# Minibinder variants against a YbgC/FadM family acyl-CoA thioesterase

The target was a YbgC/FadM family acyl-CoA thioesterase from Desulfovibrionales.

Target sequence: MALILKQQDFPTPDTRLQLTVSYGETDRMGYAYYGHYPHWFERARGQFIRDRGMSYAEVETRGVWLPVRDMAVRYLRPARYDEVITVRAGIAAWGRASVTFVYQVFGPPDASWLLAAGETVHACTSPQGRPIAVPDWLRGLFSA

Starting binder sequence: GKVIVTLRFSADKDVVKLRIESEEGVVEVRLPKEDESEDISAQLAGVHEKYPEILDLVHEYVYGGLSREELKEKIKEVKEQ

Predicted starting complex, target first:
């Protein structure tokens, strides 16, 4: 599992999603709790899939589920209340029955600071949870 | 800012790993997973809710005046609860 810290090493295609850090996501000092970053990744991953022409719900109706098997998050700088952050998502690797998403979180000004890097490994399964090979149509869709 | 915090979760493991790296060295903490949920997203959210003391201590180390030795001692105390 490799966390990508350099912008130029990040895979293409990618999606960038802007979020504003809400009050409910922060501690007394206005810093976002570390546990919210996985939710930010989930949002960016969903947008990545939609940007390629199919919602995650549509992928599921085709009999392919992508549950998270593993996750890692590296925190470098805090995200703060009311800041606009940019969550970047892309695919770093394909296994026969898995796909690895990677993420970068950038903060102000103008997304110039890398705040965090993340990785999720997804098992490719049937709706019943049985491992299945990543279909060629899905691999093609995400690789555009 | 030479403190790097890494959280790692795996669906098939019964622990969450927290790794804190600085110029002073590495502190590693293994925490029991929040619940027995099959949903790793729920397990990740639960770490924040169940172990806010650990995350608060890391915050005080990174941004406050807590020393590395104090961090290690206080994490040990939280884990012994």
């Amino acid at each position: 599992m490799a966390l990508i810290l350099k912008q130029q090493d990040f895979p293409t295609p990618d999606t960038r999603l802007q979020l504003t850090v809400s009050y409910g996501e922060t501690d007394r000092m206005g810093y976002a709790y570390y546990g919210h970053y996985p939710h930010w990744f989930e949002r960016a991953r969903g947008q990545f899939i939609r940007d390629r022409g199919m919602s995650y719900a549509e992928v599921e109706t085709r009999g392919v589920w992508l549950p998270v098997r593993d996750m890692a998050v590296r925190y470098l700088r805090p995200a703060r209340y009311d800041e606009v952050i940019t969550v970047r998502a892309g695919i770093a690797a394909w296994g026969r029955a898995s796909v690895t998403f990677v993420y970068q979180v950038f903060g102000p000004p103008d997304a110039s600071w890398l705040l965090a890097a993340g990785e999720t490994v997804h098992a490719c399964t049937s709706p019943q949870g049985r491992p299945i090979a990543v279909p060629d149509w899905l691999r093609g869709l995400f690789s555009a | 800012g030479k403190v790097i915090v890494t959280l790692r979760f795996s669906a098939d493991k019964d622990v969450v790993k927290l790794r804190i790296e600085s110029e002073e060295g590495v502190v590693e903490v293994r925490l029991p997973k929040e619940d027995e949920s099959e949903d790793i997203s729920a397990q990740l959210a639960g770490v924040h809710e169940k172990y806010p003391e650990i995350l608060d201590l890391v915050h005080e180390y990174v941004y406050g005046g807590l020393s590395r030795e104090e961090l290690k001692e206080k994490i040990k105390e939280v884990k012994e609860q």

All structures and binding effects described here were predicted by computation, not measured.

## Arg8Val and Phe9Ile

The first candidate combined Arg8Val and Phe9Ile and was predicted to be damaging relative to the start. On the binder's first strand, Arg8 had rested against target Ala72, while Phe9 had touched target Met71 and hydrogen-bonded to it through the backbone. The candidate had no reliable bound model, and neither edit could be blamed individually.

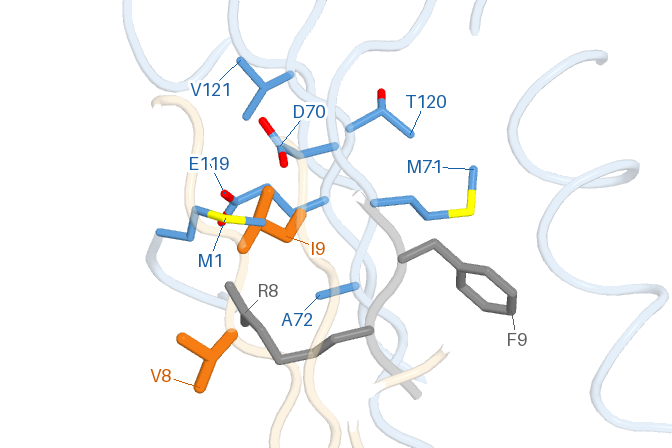
Arg8Val and Phe9Ile overlaid on the earlier pose, with old side chains gray, new ones orange and target residues, including Met71 and Ala72, blue. These views use one predicted model apiece and draw its polar contacts as dashes; the text goes by what most predictions agree on, which may be fewer bonds.

## Ala11Gln and Val62Thr

Ala11Gln with Val62Thr was predicted to be advantageous, and this candidate became the running best. Gln11 kept alanine's packing and backbone hydrogen bond with target Arg69. On the binder's first helix, Thr62 grazed target Tyr34, whereas valine had made no consistent contact. These small differences did not clearly explain the gain.

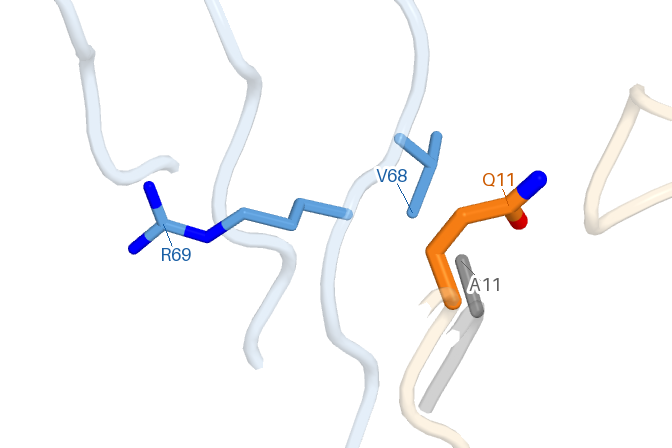
Ala11Gln beside target Val68 and Arg69.

## Leu7Tyr

Leu7Tyr was predicted to be damaging. In the running best, this strand residue formed a backbone hydrogen bond with target Val73 and lay against target Tyr75. The candidate could not be placed with confidence, possibly because the larger ring crowded the site.

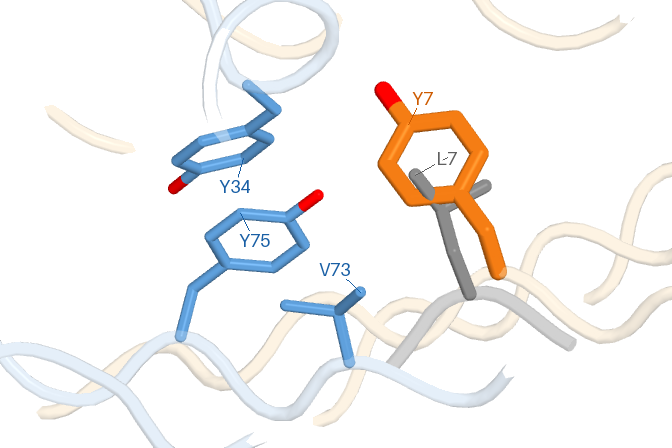
Leu7Tyr overlaid on the earlier pose near target Tyr34, Val73 and Tyr75.

## Tyr63Arg

The prediction for Tyr63Arg was damaging. Tyr63, on the binder helix, had nestled against target Tyr31 and Pro78, and no dependable pose emerged with arginine. A flexible, charged side chain probably suited those rings less well than an aromatic one.

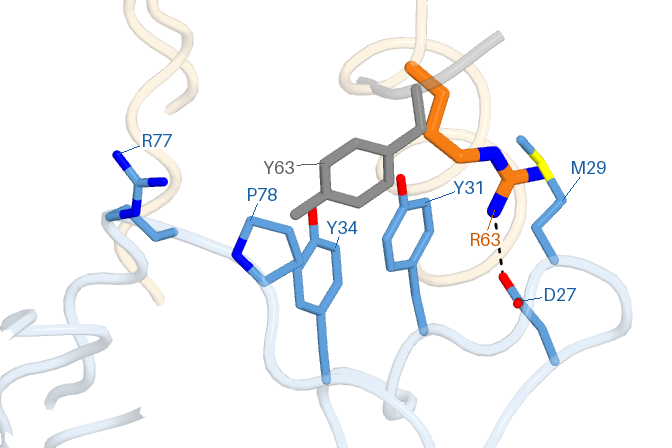
Tyr63Arg near target Tyr31, Tyr34 and Pro78.

## Tyr63Glu

Tyr63Glu was also predicted to be damaging. It removed the same ring from target Tyr31 and Pro78 and left the pose uncertain. Since both charges fared poorly, lost aromatic packing was a likelier cause than the sign of the charge.

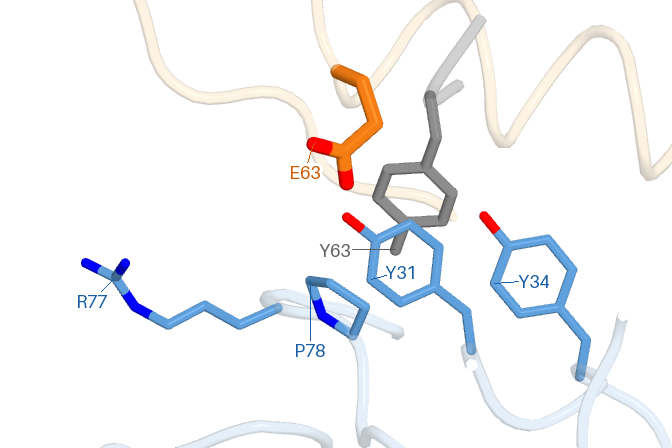
Tyr63Glu near target Tyr31, Arg77 and Pro78.

## Thr6Asn and Leu7Phe

Together, Thr6Asn and Leu7Phe were predicted to be damaging. Thr6 had only brushed target Val73 and Arg74, while Leu7 had met target Tyr75. The new contacts were unresolved. The result fitted poor tolerance of a ring at binder position 7, although Asn6 may have contributed.

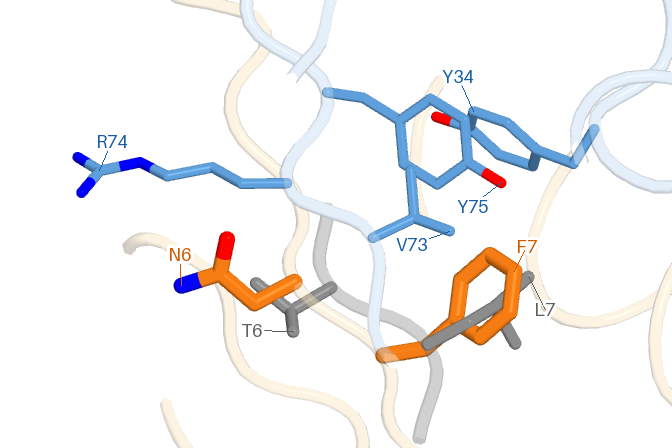
Thr6Asn and Leu7Phe beside target Val73, Arg74 and Tyr75.

## Arg8Ala and His59Lys

A strongly damaging effect was predicted for Arg8Ala with His59Lys. Arg8 had contacted target Ala72, and His59, on the helix, had hydrogen-bonded to target Asp27 while leaning on target Tyr31. No trustworthy pose remained. Lysine could in principle pair with aspartate but lacks histidine's flat ring; its effect was not separated from that of Ala8.

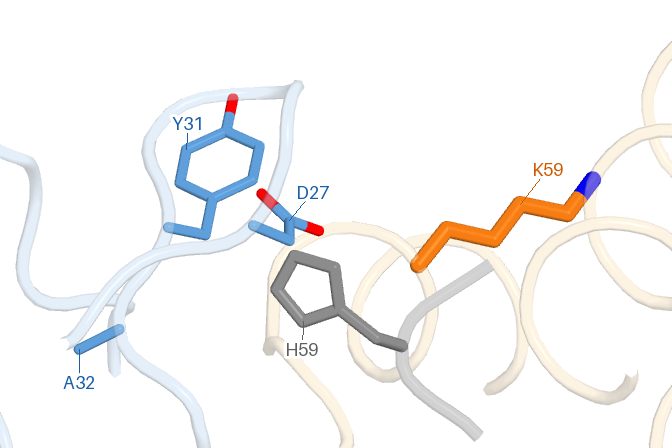
His59Lys near target Asp27, Tyr31 and Ala32.

## Ser37Asp and His48Tyr

Ser37Asp with His48Tyr was predicted to be damaging. Ser37, in a binder loop, had no lasting target contact, whereas His48, on the helix, touched target Gly35 and hydrogen-bonded to its backbone. Disturbing that bond may have mattered, but the candidate's placement was too uncertain to tell.

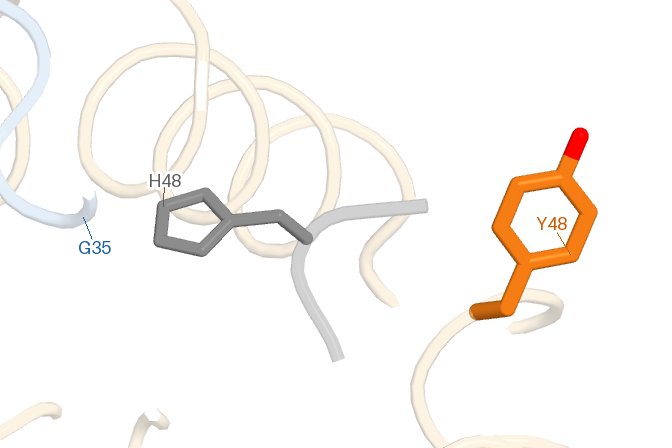
His48Tyr overlaid on the earlier pose beside target Gly35.

## His59Phe

On its own, His59Phe was predicted to be strongly damaging. Phenylalanine kept a ring that might meet target Tyr31 but could not hydrogen-bond to target Asp27, and no reliable complex emerged. The site appeared to need histidine's polarity or compact size as well as its flat shape.

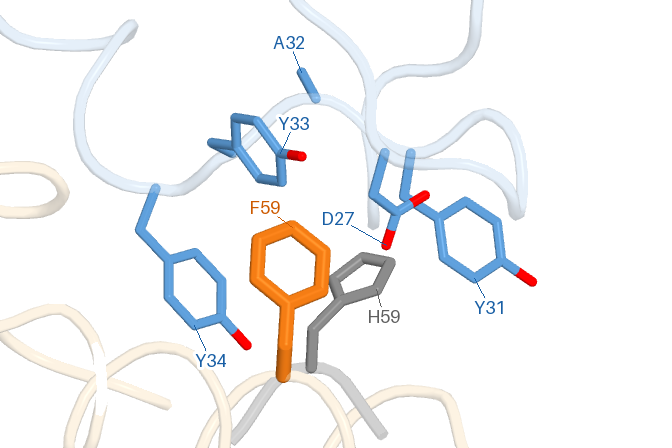
His59Phe among target Asp27, Tyr31, Tyr33 and Tyr34.

## Phe9Tyr and His48Lys

The candidate carrying Phe9Tyr and His48Lys received a damaging prediction. One edit added a hydroxyl to the strand residue paired with target Met71, and the other replaced the histidine bonded to target Gly35. Without a settled pose, the cause remained open.

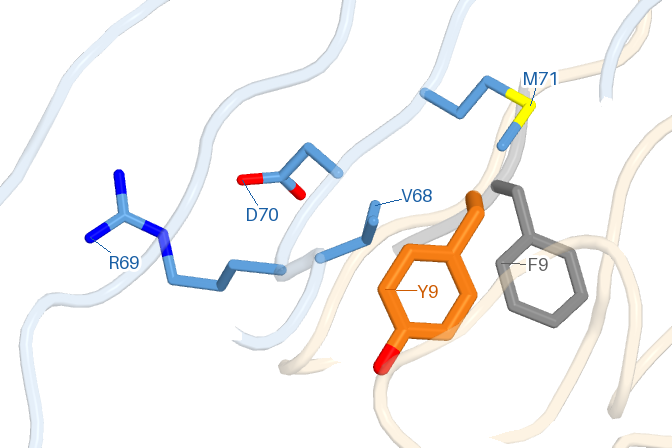
Phe9Tyr overlaid on the earlier pose near target Val68 through Met71.

## Leu7Glu and His48Arg

Leu7Glu with His48Arg was predicted to be severely damaging. Charged side chains replaced those that had met target Tyr75 and Gly35, respectively, and the binder could not be positioned reliably. The cost of burying a charge at either site was a plausible reason.

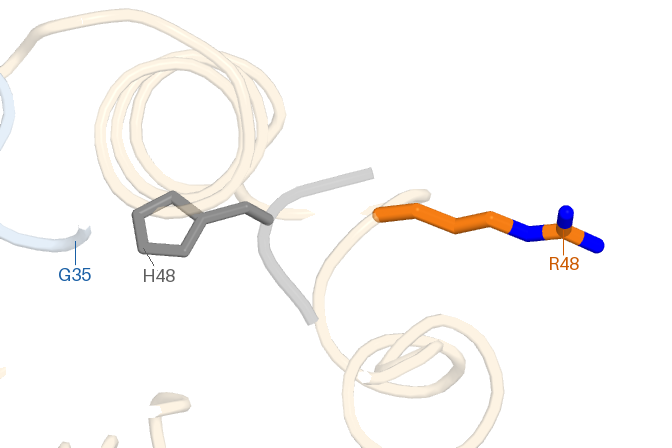
His48Arg overlaid on the earlier pose beside target Gly35.

## Phe9Ile

Tried alone, Phe9Ile was predicted to be advantageous and joined the running best. Ile9 retained the backbone hydrogen bond to target Met71 and added packing against it, which Phe9 had lacked in the preceding running best. Branched isoleucine also generally suits strands. Binder Thr6 gained a hydrogen bond to target Arg74 and binder Tyr63 reached target Tyr34, while binder Leu7 and Leu44 lost contact with target Tyr75 and Pro38, respectively. This cast suspicion on Arg8Val in the first candidate, although the backgrounds differed.

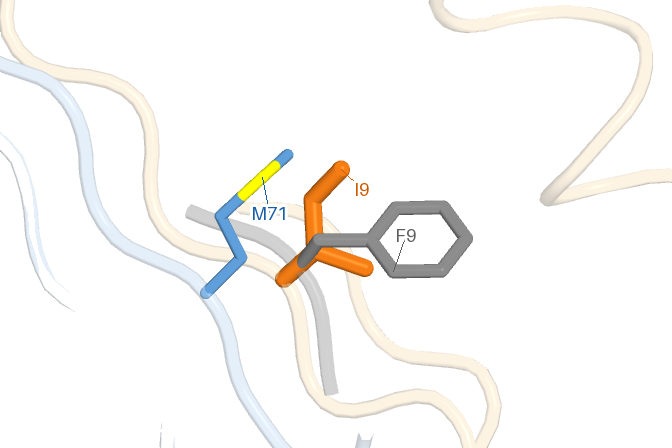
Phe9Ile beside target Met71.

## Val5Lys and Leu7Asn

Val5Lys and Leu7Asn were jointly predicted to be strongly damaging. The original residues had paired through their backbones with target Tyr75 and Val73, and Val5 had also packed against target Tyr34 and Tyr75. The candidate lacked a credible pose, suggesting that polar side chains were poorly suited to this aromatic surface.

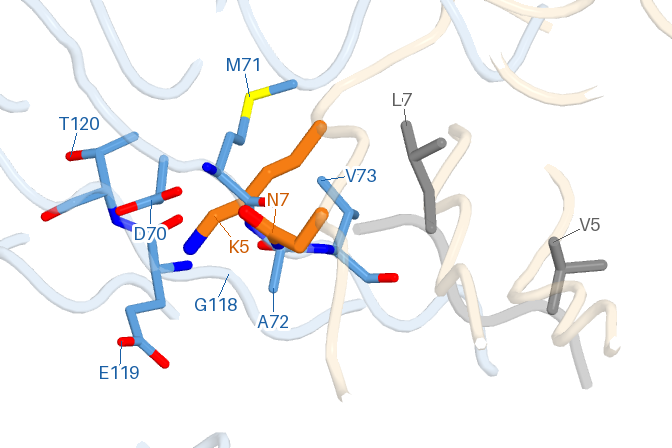
Val5Lys and Leu7Asn overlaid on the earlier pose, with target Met71, Ala72 and Val73.

## Ser41Ile

Ser41Ile was predicted to be strongly advantageous and was carried forward. Serine at this helix position had made no stable contact, whereas isoleucine reached target loop residues Pro67 and Gly129, probably burying more nonpolar surface.

Elsewhere, binder Thr6 and Thr62 gained packing against target Arg74 and Tyr34, respectively, and binder Gln11 gained a hydrogen bond to the backbone of target Arg69. Binder Val5 lost its packing against target Tyr34 and Tyr75, and binder Ser10 its hydrogen bond to target Asp70.

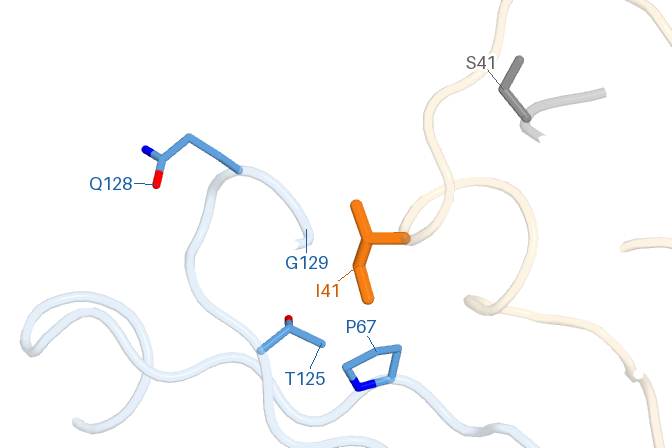
Ser41Ile near target Pro67 and Gly129, with the old binder overlaid on the new pose.

## Leu7Lys

For Leu7Lys, the predicted effect was strongly damaging. Leu7 had retained only its backbone hydrogen bond with target Val73, yet lysine left no dependable pose. Placing a long, charged side chain beside the paired strands was probably costly.

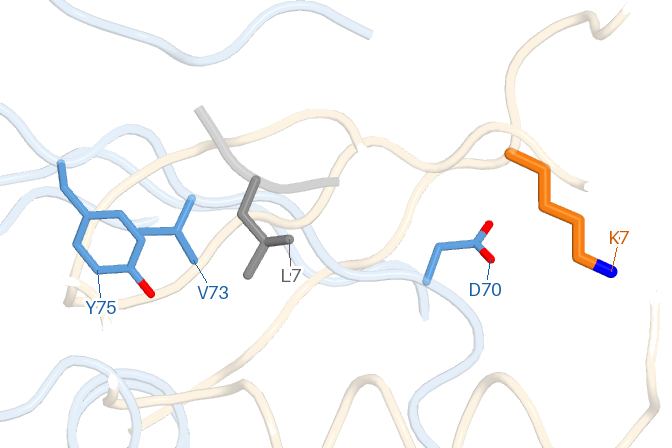
Leu7Lys overlaid on the earlier pose near target Asp70, Val73 and Tyr75.

## Arg8Met

Arg8Met was predicted to be severely damaging. Arginine had lightly touched target Met1, Leu3, Met71 and Ala72; methionine brushed only Met71 and Ala72. The binder shifted, bringing its Lys2 near the like-charged target Arg77. Binder Val5 regained its packing, but the contacts that Thr6, Gln11 and Thr62 had gained with Ser41Ile disappeared. This rearrangement seemed a better explanation than the faint local contacts.

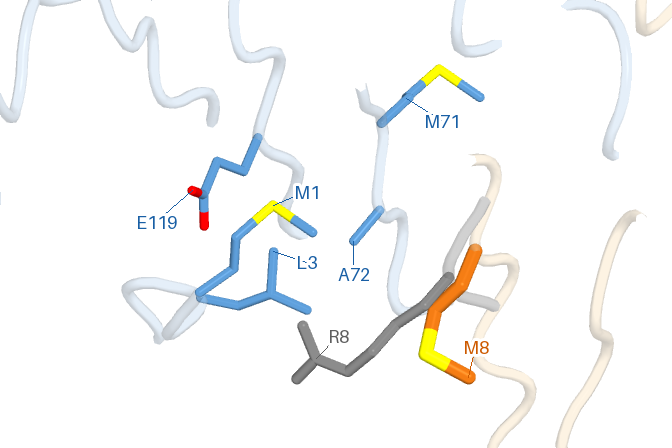
Arg8Met among target Met1, Leu3, Met71 and Ala72.

## Leu55Tyr and Glu60Arg

The helix edits Leu55Tyr and Glu60Arg were predicted to be strongly damaging. Leu55 had fitted against target Tyr34, Gly35 and Pro38, while Glu60 had scarcely reached target Tyr33. Crowding by Tyr55 was plausible, but the new pose was uncertain and the edits were not tested separately.

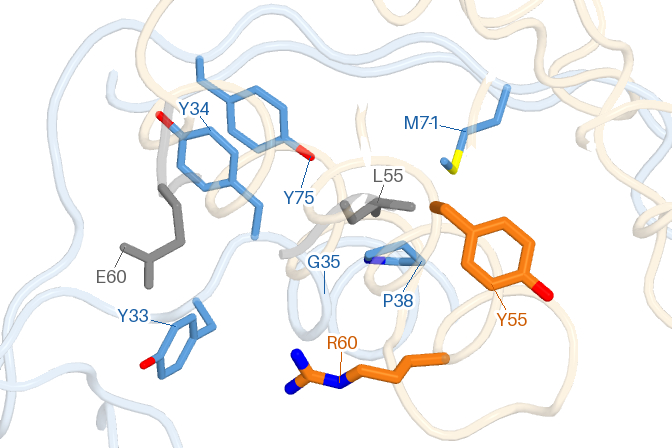
Leu55Tyr and Glu60Arg overlaid on the earlier pose near target Tyr33, Tyr34, Gly35 and Pro38.

## Thr6Asp and Ile41Ser

Combining Thr6Asp with Ile41Ser gave a strongly damaging prediction. Asp6 stayed against target Arg74 and added a salt bridge, but Ser41 gave up target Pro67 and Gly129. The binder shifted, and its Gln11 lost a hydrogen bond to the backbone of target Arg69. Given the isolated effect of Ser41Ile, losing isoleucine probably outweighed any benefit from the salt bridge.

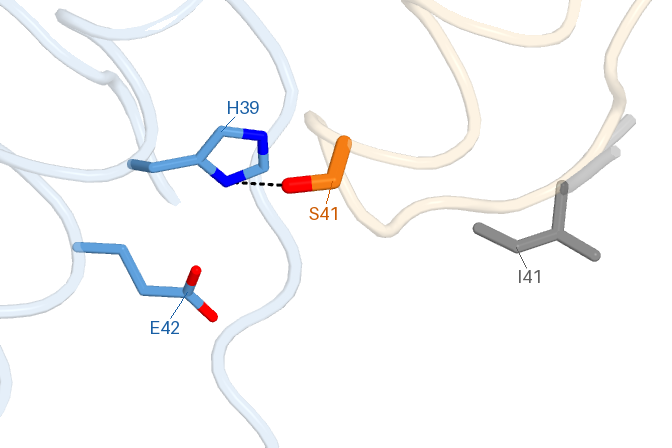
Ile41Ser with target His39 and Glu42, the old binder overlaid on the new pose.

## Leu7Val and His48Tyr

Leu7Val with His48Tyr was predicted to be advantageous, and both edits were kept. Val7 preserved the backbone hydrogen bond to target Val73 and restored packing against target Tyr75. His48 had by now lain against target Pro38, Val68 and Met71, of which Tyr48 kept only Val68. Binder Ile41 reached target Pro127, and binder Tyr51 gained contact with target Met71 and a hydrogen bond to the backbone of target Arg69. Binder Thr62 lost a hydrogen bond to target Tyr34.

Neither edit could be credited alone. His48Tyr had earlier belonged to a pair predicted to be damaging, but both its partner edit and its surroundings had since changed.

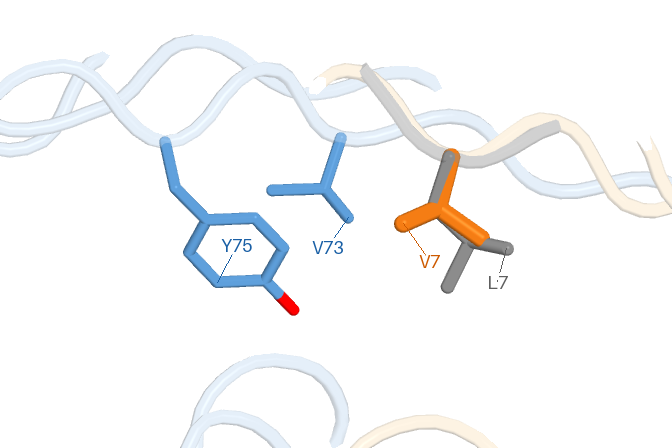
Leu7Val beside target Val73 and Tyr75.

## The final design

The last candidate was the best overall. It carried Leu7Val, Phe9Ile, Ala11Gln, Ser41Ile, His48Tyr and Val62Thr, together predicted to be strongly advantageous over the start, and its interface was modelled with confidence.

Final binder sequence: GKVIVTVRISQDKDVVKLRIESEEGVVEVRLPKEDESEDIIAQLAGVYEKYPEILDLVHEYTYGGLSREELKEKIKEVKEQ

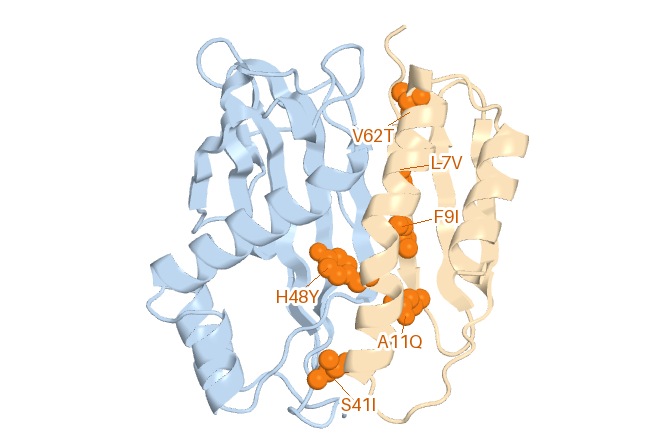
The final complex, with the target pale blue, the binder pale orange and side chains that differ from the start as orange spheres.

## What the predictions favored

The predictions favored a binder strand whose positions 5, 7, 9 and 11 hydrogen-bonded along the target backbone from Tyr75 to Arg69. Branched nonpolar side chains suited this strand, with valine at 5 and 7 and isoleucine at 9. Arginine was best retained at position 8 despite its modest contacts.

On the binder helix, the clearest gain came from isoleucine at 41, which finally lay against target Trp65, Pro127 and Gly129. The predictions also favored histidine at 59 for its hydrogen bond to target Asp27, tyrosine at 63 against target Tyr31 and Tyr34 and, less certainly, leucine at 55 beside target Gly35 and Pro38. Binder Val7, Gln11, Tyr48 and Thr62 were supported only as members of pairs.

Single edits argued against tyrosine or lysine at binder position 7, methionine at 8, phenylalanine at 59, either charge at 63 and serine at 41. Paired edits further cautioned against other aromatic or polar residues at 7, lysine at 5 and a bulky ring at 55.